A nanobody against the Streptococcus equinus NAD(P)-binding domain-containing protein

The target is the NAD(P)-binding domain-containing protein of Streptococcus equinus, or possibly one domain of it.

Target sequence: MANISIFGKGNMAQALKARYEEAGNTVTLIGHEADALLGEIVILAVPYPAVDDILSKYASALNGKIVVDITNPLDFNTLCQL

Starting nanobody, numbered sequentially along the chain: QVQLQESGGGLVQAGGSLRLSCAASGRTFSIRSMAWFRQTPGKEREFVAAIRRSDGRTLYADSVKGRLTISRGNAKNTVSLQMNVLKPDDTAVYYCAAIELRGFRNNDYWGQGTQVTVSS

Co-folded model of the target and the binder:
Amino acid sequence: MANISIFGKGNMAQALKARYEEAGNTVTLIGHEADALLGEIVILAVPYPAVDDILSKYASALNGKIVVDITNPLDFNTLCQL
Amino acid sequence: QVQLQESGGGLVQAGGSLRLSCAASGRTFSIRSMAWFRQTPGKEREFVAAIRRSDGRTLYADSVKGRLTISRGNAKNTVSLQMNVLKPDDTAVYYCAAIELRGFRNNDYWGQGTQVTVSS
């Protein structure tokens, strides 16, 4: 059981939320919330150009977190094992 | 390790300008972006601006668009923050950050901060 935050609100983010909640995890979708409390695992379910924007804008909140970019095949393998 | 050194802070009257600089040293090859944050006592650090290392793409907080400009400095691994039309609300400690994502762990490096004080 883990606290998972997912950046993105599209179909992929919704599908990942449902999958990880079925597995017994707590999942929160992140939109434009300024002070959202992030879980220990953060999934970037956003278009590739937005990845660096999120890493930069939310650097303080992401510090020390496990970050998974779903567009990276190596990160996808990690995501499947959560 | 990456070490960050900010400079250029100080006291300025409202409407004035300051230019902050940040130099990164050490193992800088894996830095993806450099950014400026600011913090007032009792509040969380606030994002100000970022610049992506690979292509120079910039990103700004809505509160500073049109007044603050991040750019690459002339020296290697240096960024600047040009601050124009300063307001008392811009008073804060300004922190330089270097953003690194190595493996699956987000590793960010932070400077010690430089004080900017804007008087009425």

Every structure and binding outcome here is a prediction drawn from a modelled interface, and none is a measurement.

Mutant 1. The edits are p.Phe104Gly + p.Asp108Ser, both in CDR3. Set against the reference, the best design so far and at this point the starting nanobody, the mutant is predicted to bind more weakly. Neither molecule can be placed reliably on the target, so contacts cannot explain the difference. The loop gives up an aromatic ring and a negative charge while gaining backbone freedom, and either edit could be responsible.

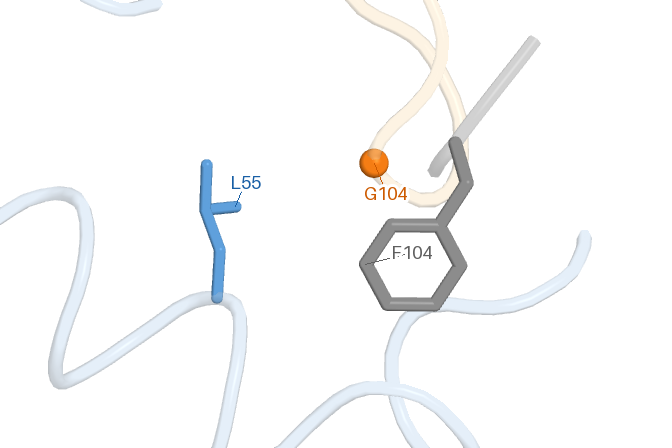
The p.Phe104Gly site near target Leu55, with the reference overlaid on the mutant's pose; close-ups show the old side chain in gray, the new one in orange and target residues in blue. The close-ups each come from a single predicted structure, whose polar contacts are dashed; the description keeps to bonds found in a majority of the models.

Mutant 2. It seems from the prediction that p.Arg57Gln + p.Phe104Leu, placed in the reference, is unfavorable to binding. CDR2 trades a positive charge for a neutral amide, and CDR3 trades a flat ring for a branched aliphatic side chain. The binding mode remains uncertain, and this pair alone cannot tell us which change matters.

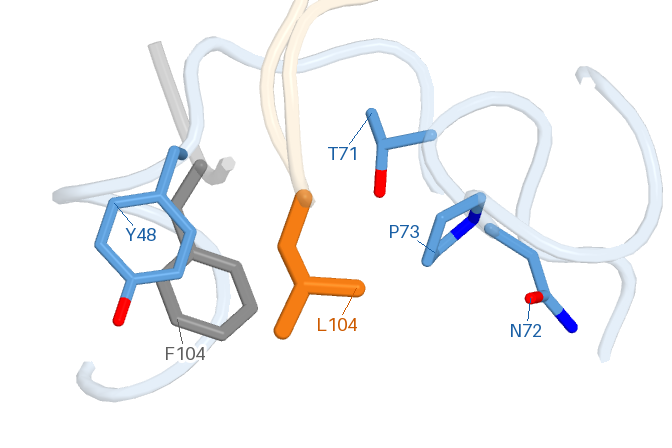
The p.Phe104Leu site with target Tyr48, Thr71, Asn72 and Pro73, the reference superposed on the mutant.

Mutant 3. On its own, p.Phe104Leu produces about the same predicted binding as the reference, so Phe104 stays. Leucine keeps the position hydrophobic, which may be enough in this background, although there is no dependable pose to check. By inference, the loss in mutant 2 comes from the edit at Arg57 or from the combination.

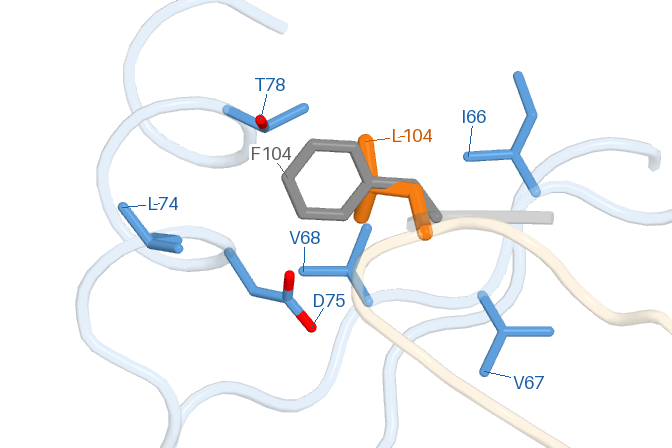
The p.Phe104Leu site among target Ile66, Val67, Val68, Leu74, Asp75 and Thr78.

Mutant 4. The p.Arg105Ser mutant is expected to lose affinity relative to the reference. A long, positively charged CDR3 side chain becomes a short hydroxyl-bearing one. Arginine offers both hydrogen-bond donors and an aliphatic stem for packing, and either might be missed, but the model is too uncertain to name a partner on the target.

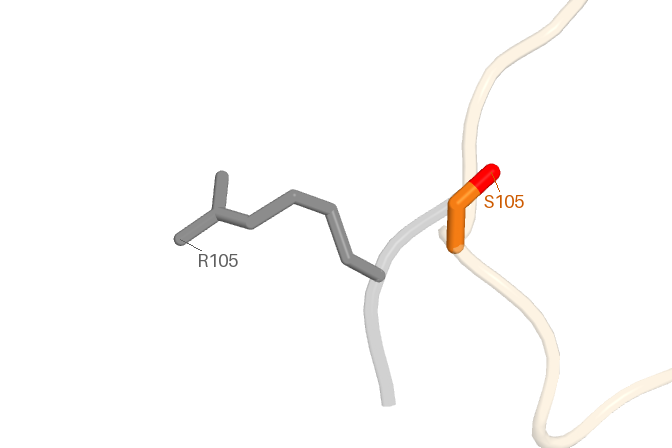
The p.Arg105Ser site, with the reference overlaid on the mutant and no target residue near enough to draw.

Mutant 5. Engineered into the reference, p.Ser33Arg + p.Leu101Ser loosens the modelled binding. CDR1 gains bulk and charge where it had a small side chain, while CDR3 loses a hydrophobic one. Crowding at the first site and lost burial at the second are both plausible, but with the nanobody's placement unresolved they remain guesses.

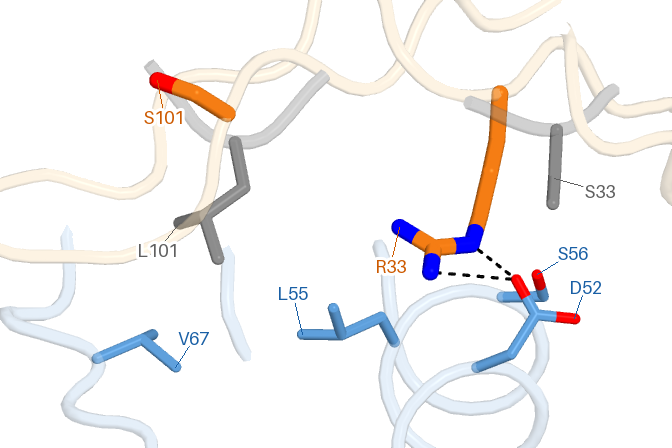
The p.Ser33Arg + p.Leu101Ser sites with target Asp52, Leu55, Ser56 and Val67.

Mutant 6. The pair p.Leu59Asp + p.Asn106Arg is predicted to be detrimental to binding, relative to the reference. Each edit puts a charge on a neutral position, negative in CDR2 and positive in CDR3. Charges are costly to bury without a partner, though we have no trustworthy geometry to show that happening at either site.

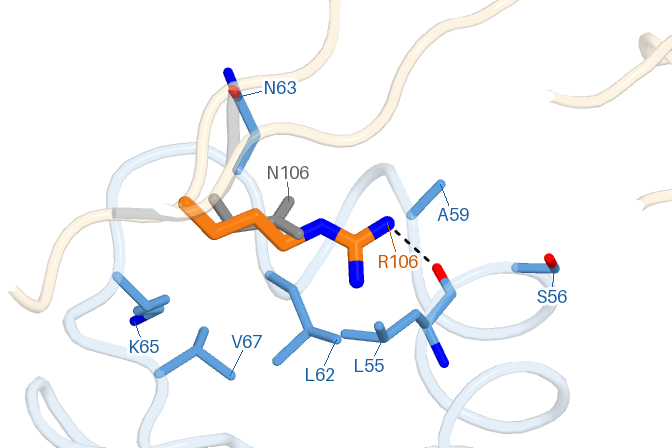
The p.Asn106Arg site with target residues including Leu55, Ala59, Leu62, Asn63 and Val67.

Mutant 7. So, p.Asn106Asp versus the reference: the mutant is computed to bind more weakly. Aspartate has nearly the shape of asparagine, but carries a negative charge and lacks the amide's hydrogen-bond donor. That suggests this CDR3 position is sensitive to chemistry even at constant size, although the pose is still undetermined.

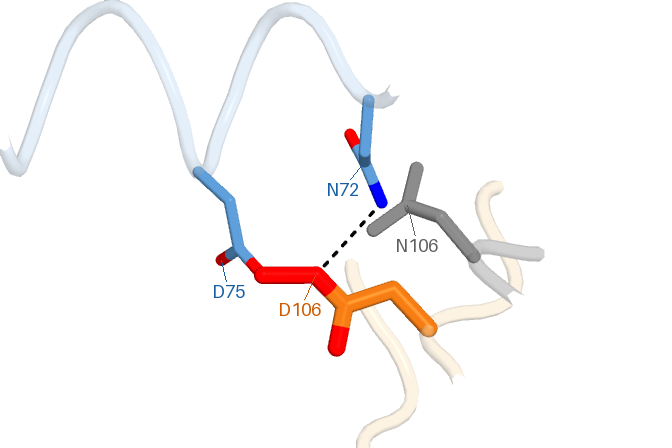
The p.Asn106Asp site near target Asn72 and Asp75, the reference laid over the mutant.

Mutant 8. Placed in the reference, p.Arg32Gly + p.Arg105Tyr appears unfavorable to binding in the model. CDR1 and CDR3 each lose an arginine, and no reliable interface emerges. The result agrees with mutant 4 in suggesting that Arg105 is useful, but the simultaneous loss of Arg32 prevents a separate verdict on the tyrosine.

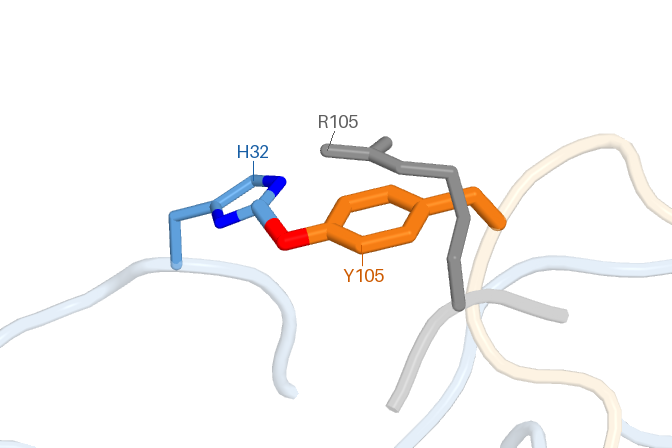
The p.Arg105Tyr site near target His32, the reference superposed on the mutant.

Mutant 9. Compared with the reference, p.Ser33Ala + p.Gly103Asn produces looser predicted binding. The first edit removes a hydroxyl from CDR1, and the second adds a side chain to a CDR3 glycine, narrowing the backbone conformations open to it. Either could matter, and there are no credible contacts to decide between them.

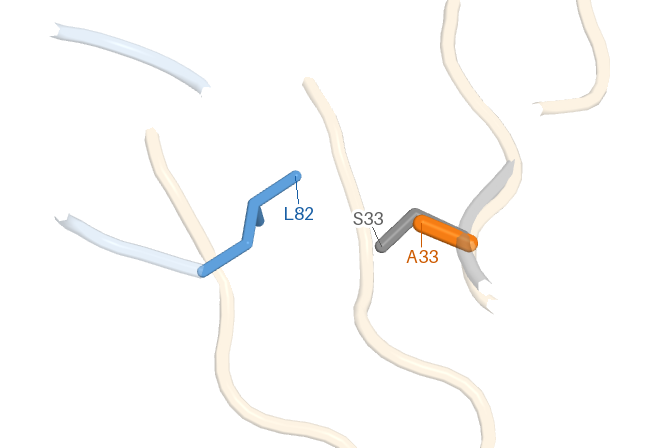
The p.Ser33Ala site near target Leu82, the reference overlaid on the mutant.

Mutant 10. The p.Ser33Asn + p.Phe104Trp mutant is predicted to have less affinity than the reference. Both side chains grow while keeping their character, polar in CDR1 and aromatic in CDR3. The extra bulk does not settle the nanobody into a definite orientation, and the loss cannot be assigned to one site.

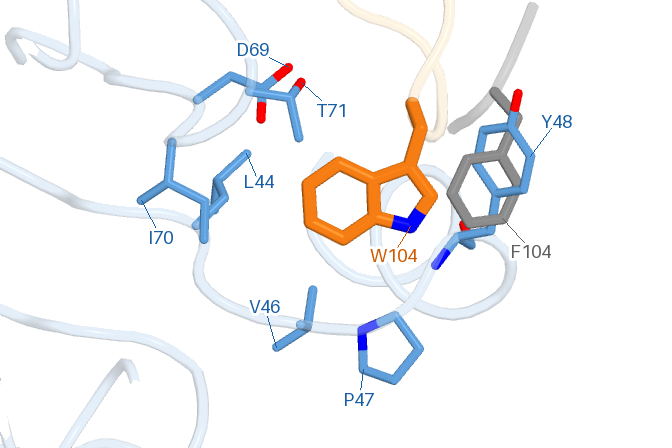
The p.Phe104Trp site with target residues including Val46, Pro47, Tyr48 and Ile70, the reference laid over the mutant.

Mutant 11. Built into the reference, p.Leu59Met roughly preserves the computed binding, and Leu59 is retained. Methionine is a more flexible hydrophobic residue of similar volume, so this is a conservative change in CDR2. That similarity may account for the result, since the pose is too doubtful to offer anything more specific.

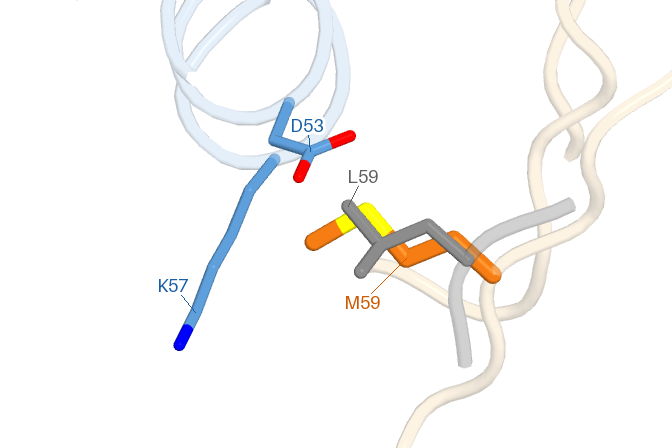
The p.Leu59Met site with target Asp53 and Lys57.

Mutant 12. Relative to the reference, p.Ser33Ala + p.Asp108Ser is expected to be detrimental to binding. CDR1 loses a hydroxyl and CDR3 a carboxylate, again without a well-defined complex. Each edit has already appeared in another unfavorable pair, but neither has been tested alone, so we cannot single one out.

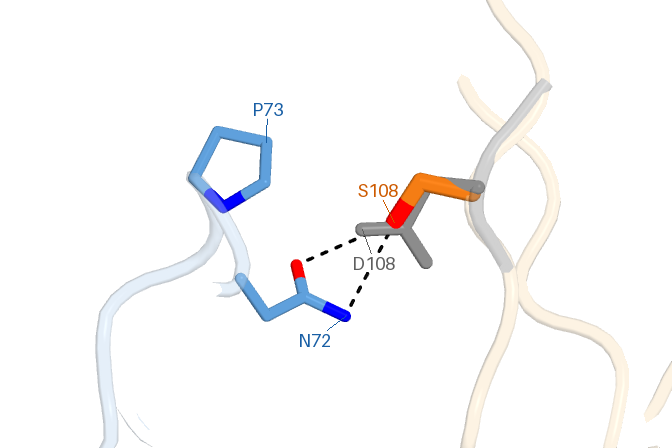
The p.Asp108Ser site near target Asn72 and Pro73, the reference superposed on the mutant.

Mutant 13. Take p.Arg57Met against the reference: the mutant is predicted to bind more weakly. Methionine keeps much of the length of this CDR2 arginine but lacks its guanidinium group. Together with mutants 2 and 3, that hints at a role for the charged tip, although no dependable contact explains it. The starting nanobody is still the reference.

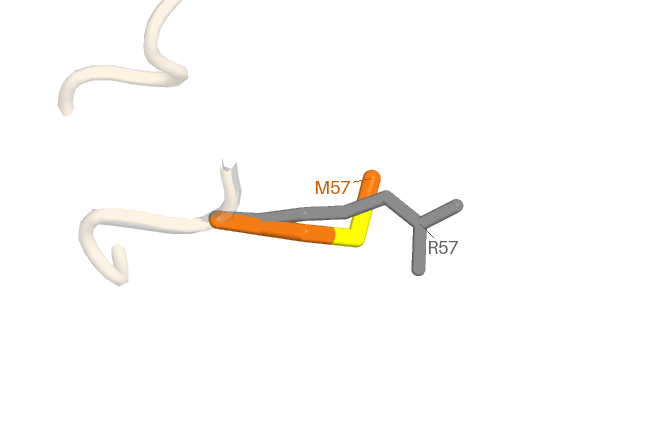
The p.Arg57Met site, with the reference overlaid on the mutant and no target residue within drawing distance.

Mutant 14. It seems from the model that p.Asn106Tyr, placed in the reference, is highly favorable to binding, and this mutant becomes the reference. Where Asn106 had no assignable partners, we now have an interpretable interface. Tyr106 lies against target Leu55 and Leu62 on helical segments, Asn63 in a loop and Val67 on a strand. Its hydroxyl hydrogen-bonds to the backbone of target Leu55, and its main chain pairs with that of target Gly64 and Lys65. The likely reason for the gain is that tyrosine covers a largely hydrophobic patch while reaching a backbone partner with its polar tip. Asparagine and aspartate are too short and polar to do both, and arginine brings a charge and no ring.

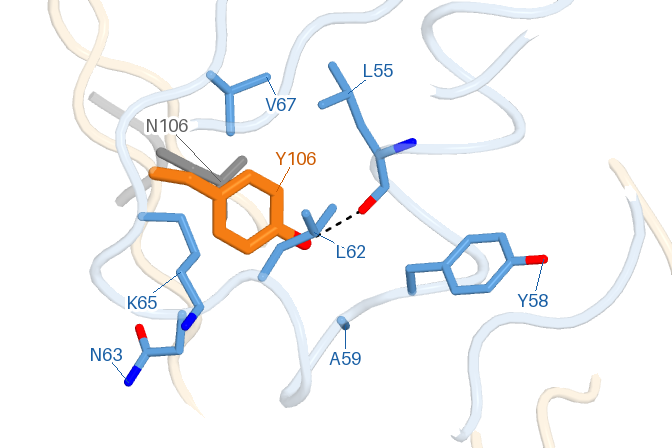
The p.Asn106Tyr site among target Leu55, Tyr58, Ala59, Leu62, Asn63, Lys65 and Val67.

Mutant 15. Compared with the new reference, p.Tyr106Arg produces far looser predicted binding, so Tyr106 stays. The pose becomes unreliable again, and we can no longer count on the packing against target Leu55, Leu62 and Val67 or on the backbone pairing. Arginine has ample reach and can donate hydrogen bonds, so those properties alone seem insufficient. Its charged head is probably a poor match for this nonpolar surface.

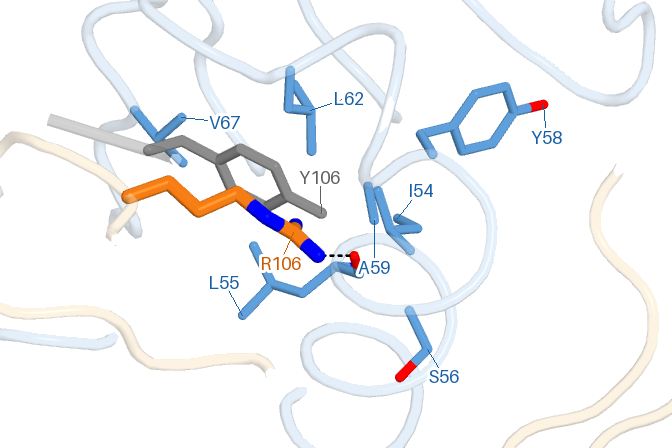
The p.Tyr106Arg site with target residues including Leu55, Tyr58, Ala59, Leu62 and Val67.

Mutant 16. The p.Asn107Tyr + p.Asp108Ser mutant is expected to gain affinity over the reference, and both CDR3 edits are carried forward. Asn107 only grazes target Asn63 and Gly64, and Tyr107 likewise just brushes Asn63. More changes at position 108. The aspartate hydrogen-bonds to the backbone of target Ser60 and rests against Asn63, whereas the serine bonds to the backbone of target Ala59 and packs against that residue. The main-chain hydrogen bond to target Asn63 survives. Elsewhere, binder Ile99 picks up target Ala59, and binder Arg105 picks up target Ile66. A smaller, neutral residue may let the loop sit more snugly, but the two edits are never separated, so the gain belongs to the pair. Notice that p.Asp108Ser also appears in mutants 1 and 12, with different partner edits and without Tyr106, so a place in a losing pair does not rule an edit out.

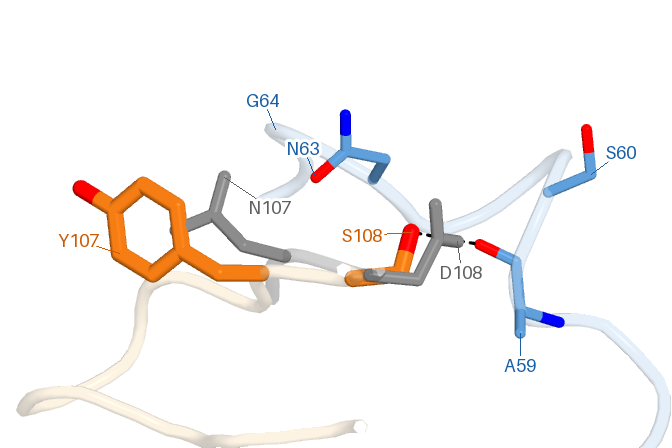
The p.Asn107Tyr + p.Asp108Ser sites with target Ala59, Ser60, Asn63 and Gly64.

Mutant 17. Engineered into the reference, p.Ser33Asn + p.Tyr106His greatly loosens the modelled binding, and neither edit is kept. In CDR1, Ser33 only skims target Asp52 and Ser56, while Asn33 hydrogen-bonds to both and packs against Asp52. In CDR3, His106 keeps the hydrogen bond to the target Leu55 backbone, the pairing with Gly64 and Lys65, and the packing against Leu55, Ala59 and Leu62, but loses its packing against Asn63 and Val67. Binder Leu101 gains contact with target Leu55, while binder Ile99 and Arg105 no longer pack against target Ser56 and Gly64, respectively. The smaller, more polar imidazole plausibly covers the patch less well, which would fit the other variants at 106, though Asn33 may contribute to the loss. Added hydrogen bonds evidently do not guarantee a better prediction.

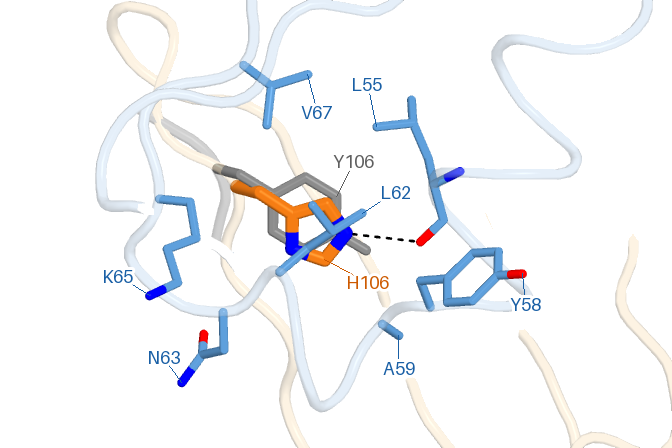
The p.Tyr106His site among target Leu55, Tyr58, Ala59, Leu62, Asn63, Lys65 and Val67.

The best design overall is mutant 16, which carries p.Asn106Tyr + p.Asn107Tyr + p.Asp108Ser. It is predicted to bind far better than the starting nanobody, with moderate confidence in the modelled interface.

Final sequence: QVQLQESGGGLVQAGGSLRLSCAASGRTFSIRSMAWFRQTPGKEREFVAAIRRSDGRTLYADSVKGRLTISRGNAKNTVSLQMNVLKPDDTAVYYCAAIELRGFRYYSYWGQGTQVTVSS

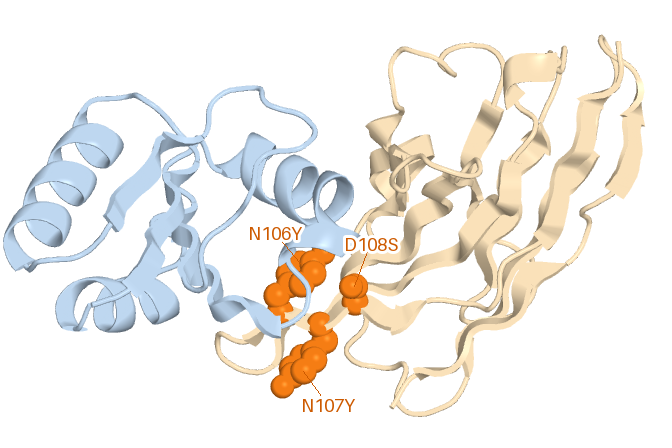
The whole final complex, with the target in pale blue, the nanobody in pale orange and the side chains that differ from the start as orange spheres.

What the predictions favor above all is tyrosine at binder position 106, with a ring to cover target Leu55, Ala59, Leu62, Asn63 and Val67 and a hydroxyl to reach the Leu55 backbone. Around it, the CDR3 main chain pairs with target Gly64 and Lys65 through Tyr106, and with target Val67 through Phe104. Phe104 also rests against target Asp75 and Thr78, while the long side chain of Arg105 bonds to the target Gly64 backbone and lies against Ile66. A small, neutral serine at 108 is favored in company with Tyr107, which itself makes little contact.

The helical face of the target takes a mixture of charge and nonpolar packing. Binder Arg32 and Arg52 form salt bridges with target Asp52. Binder Leu59 meets target Asp53, and Ile99 joins framework Phe37, Phe47 and Trp110 in covering target Ser56, Lys57, Ala59 and Ser60. Most of these binder positions are never varied, so the case for basic and hydrophobic side chains there rests on the modelled structure.

The predictions argue against a charged or small polar residue at 106, against shortening Arg105 to serine, and against removing the charge at Arg57. The last two cautions come from the starting background, where the pose is uncertain, so the firmest advice is to keep the tyrosine on its hydrophobic patch and preserve the backbone pairing beside it.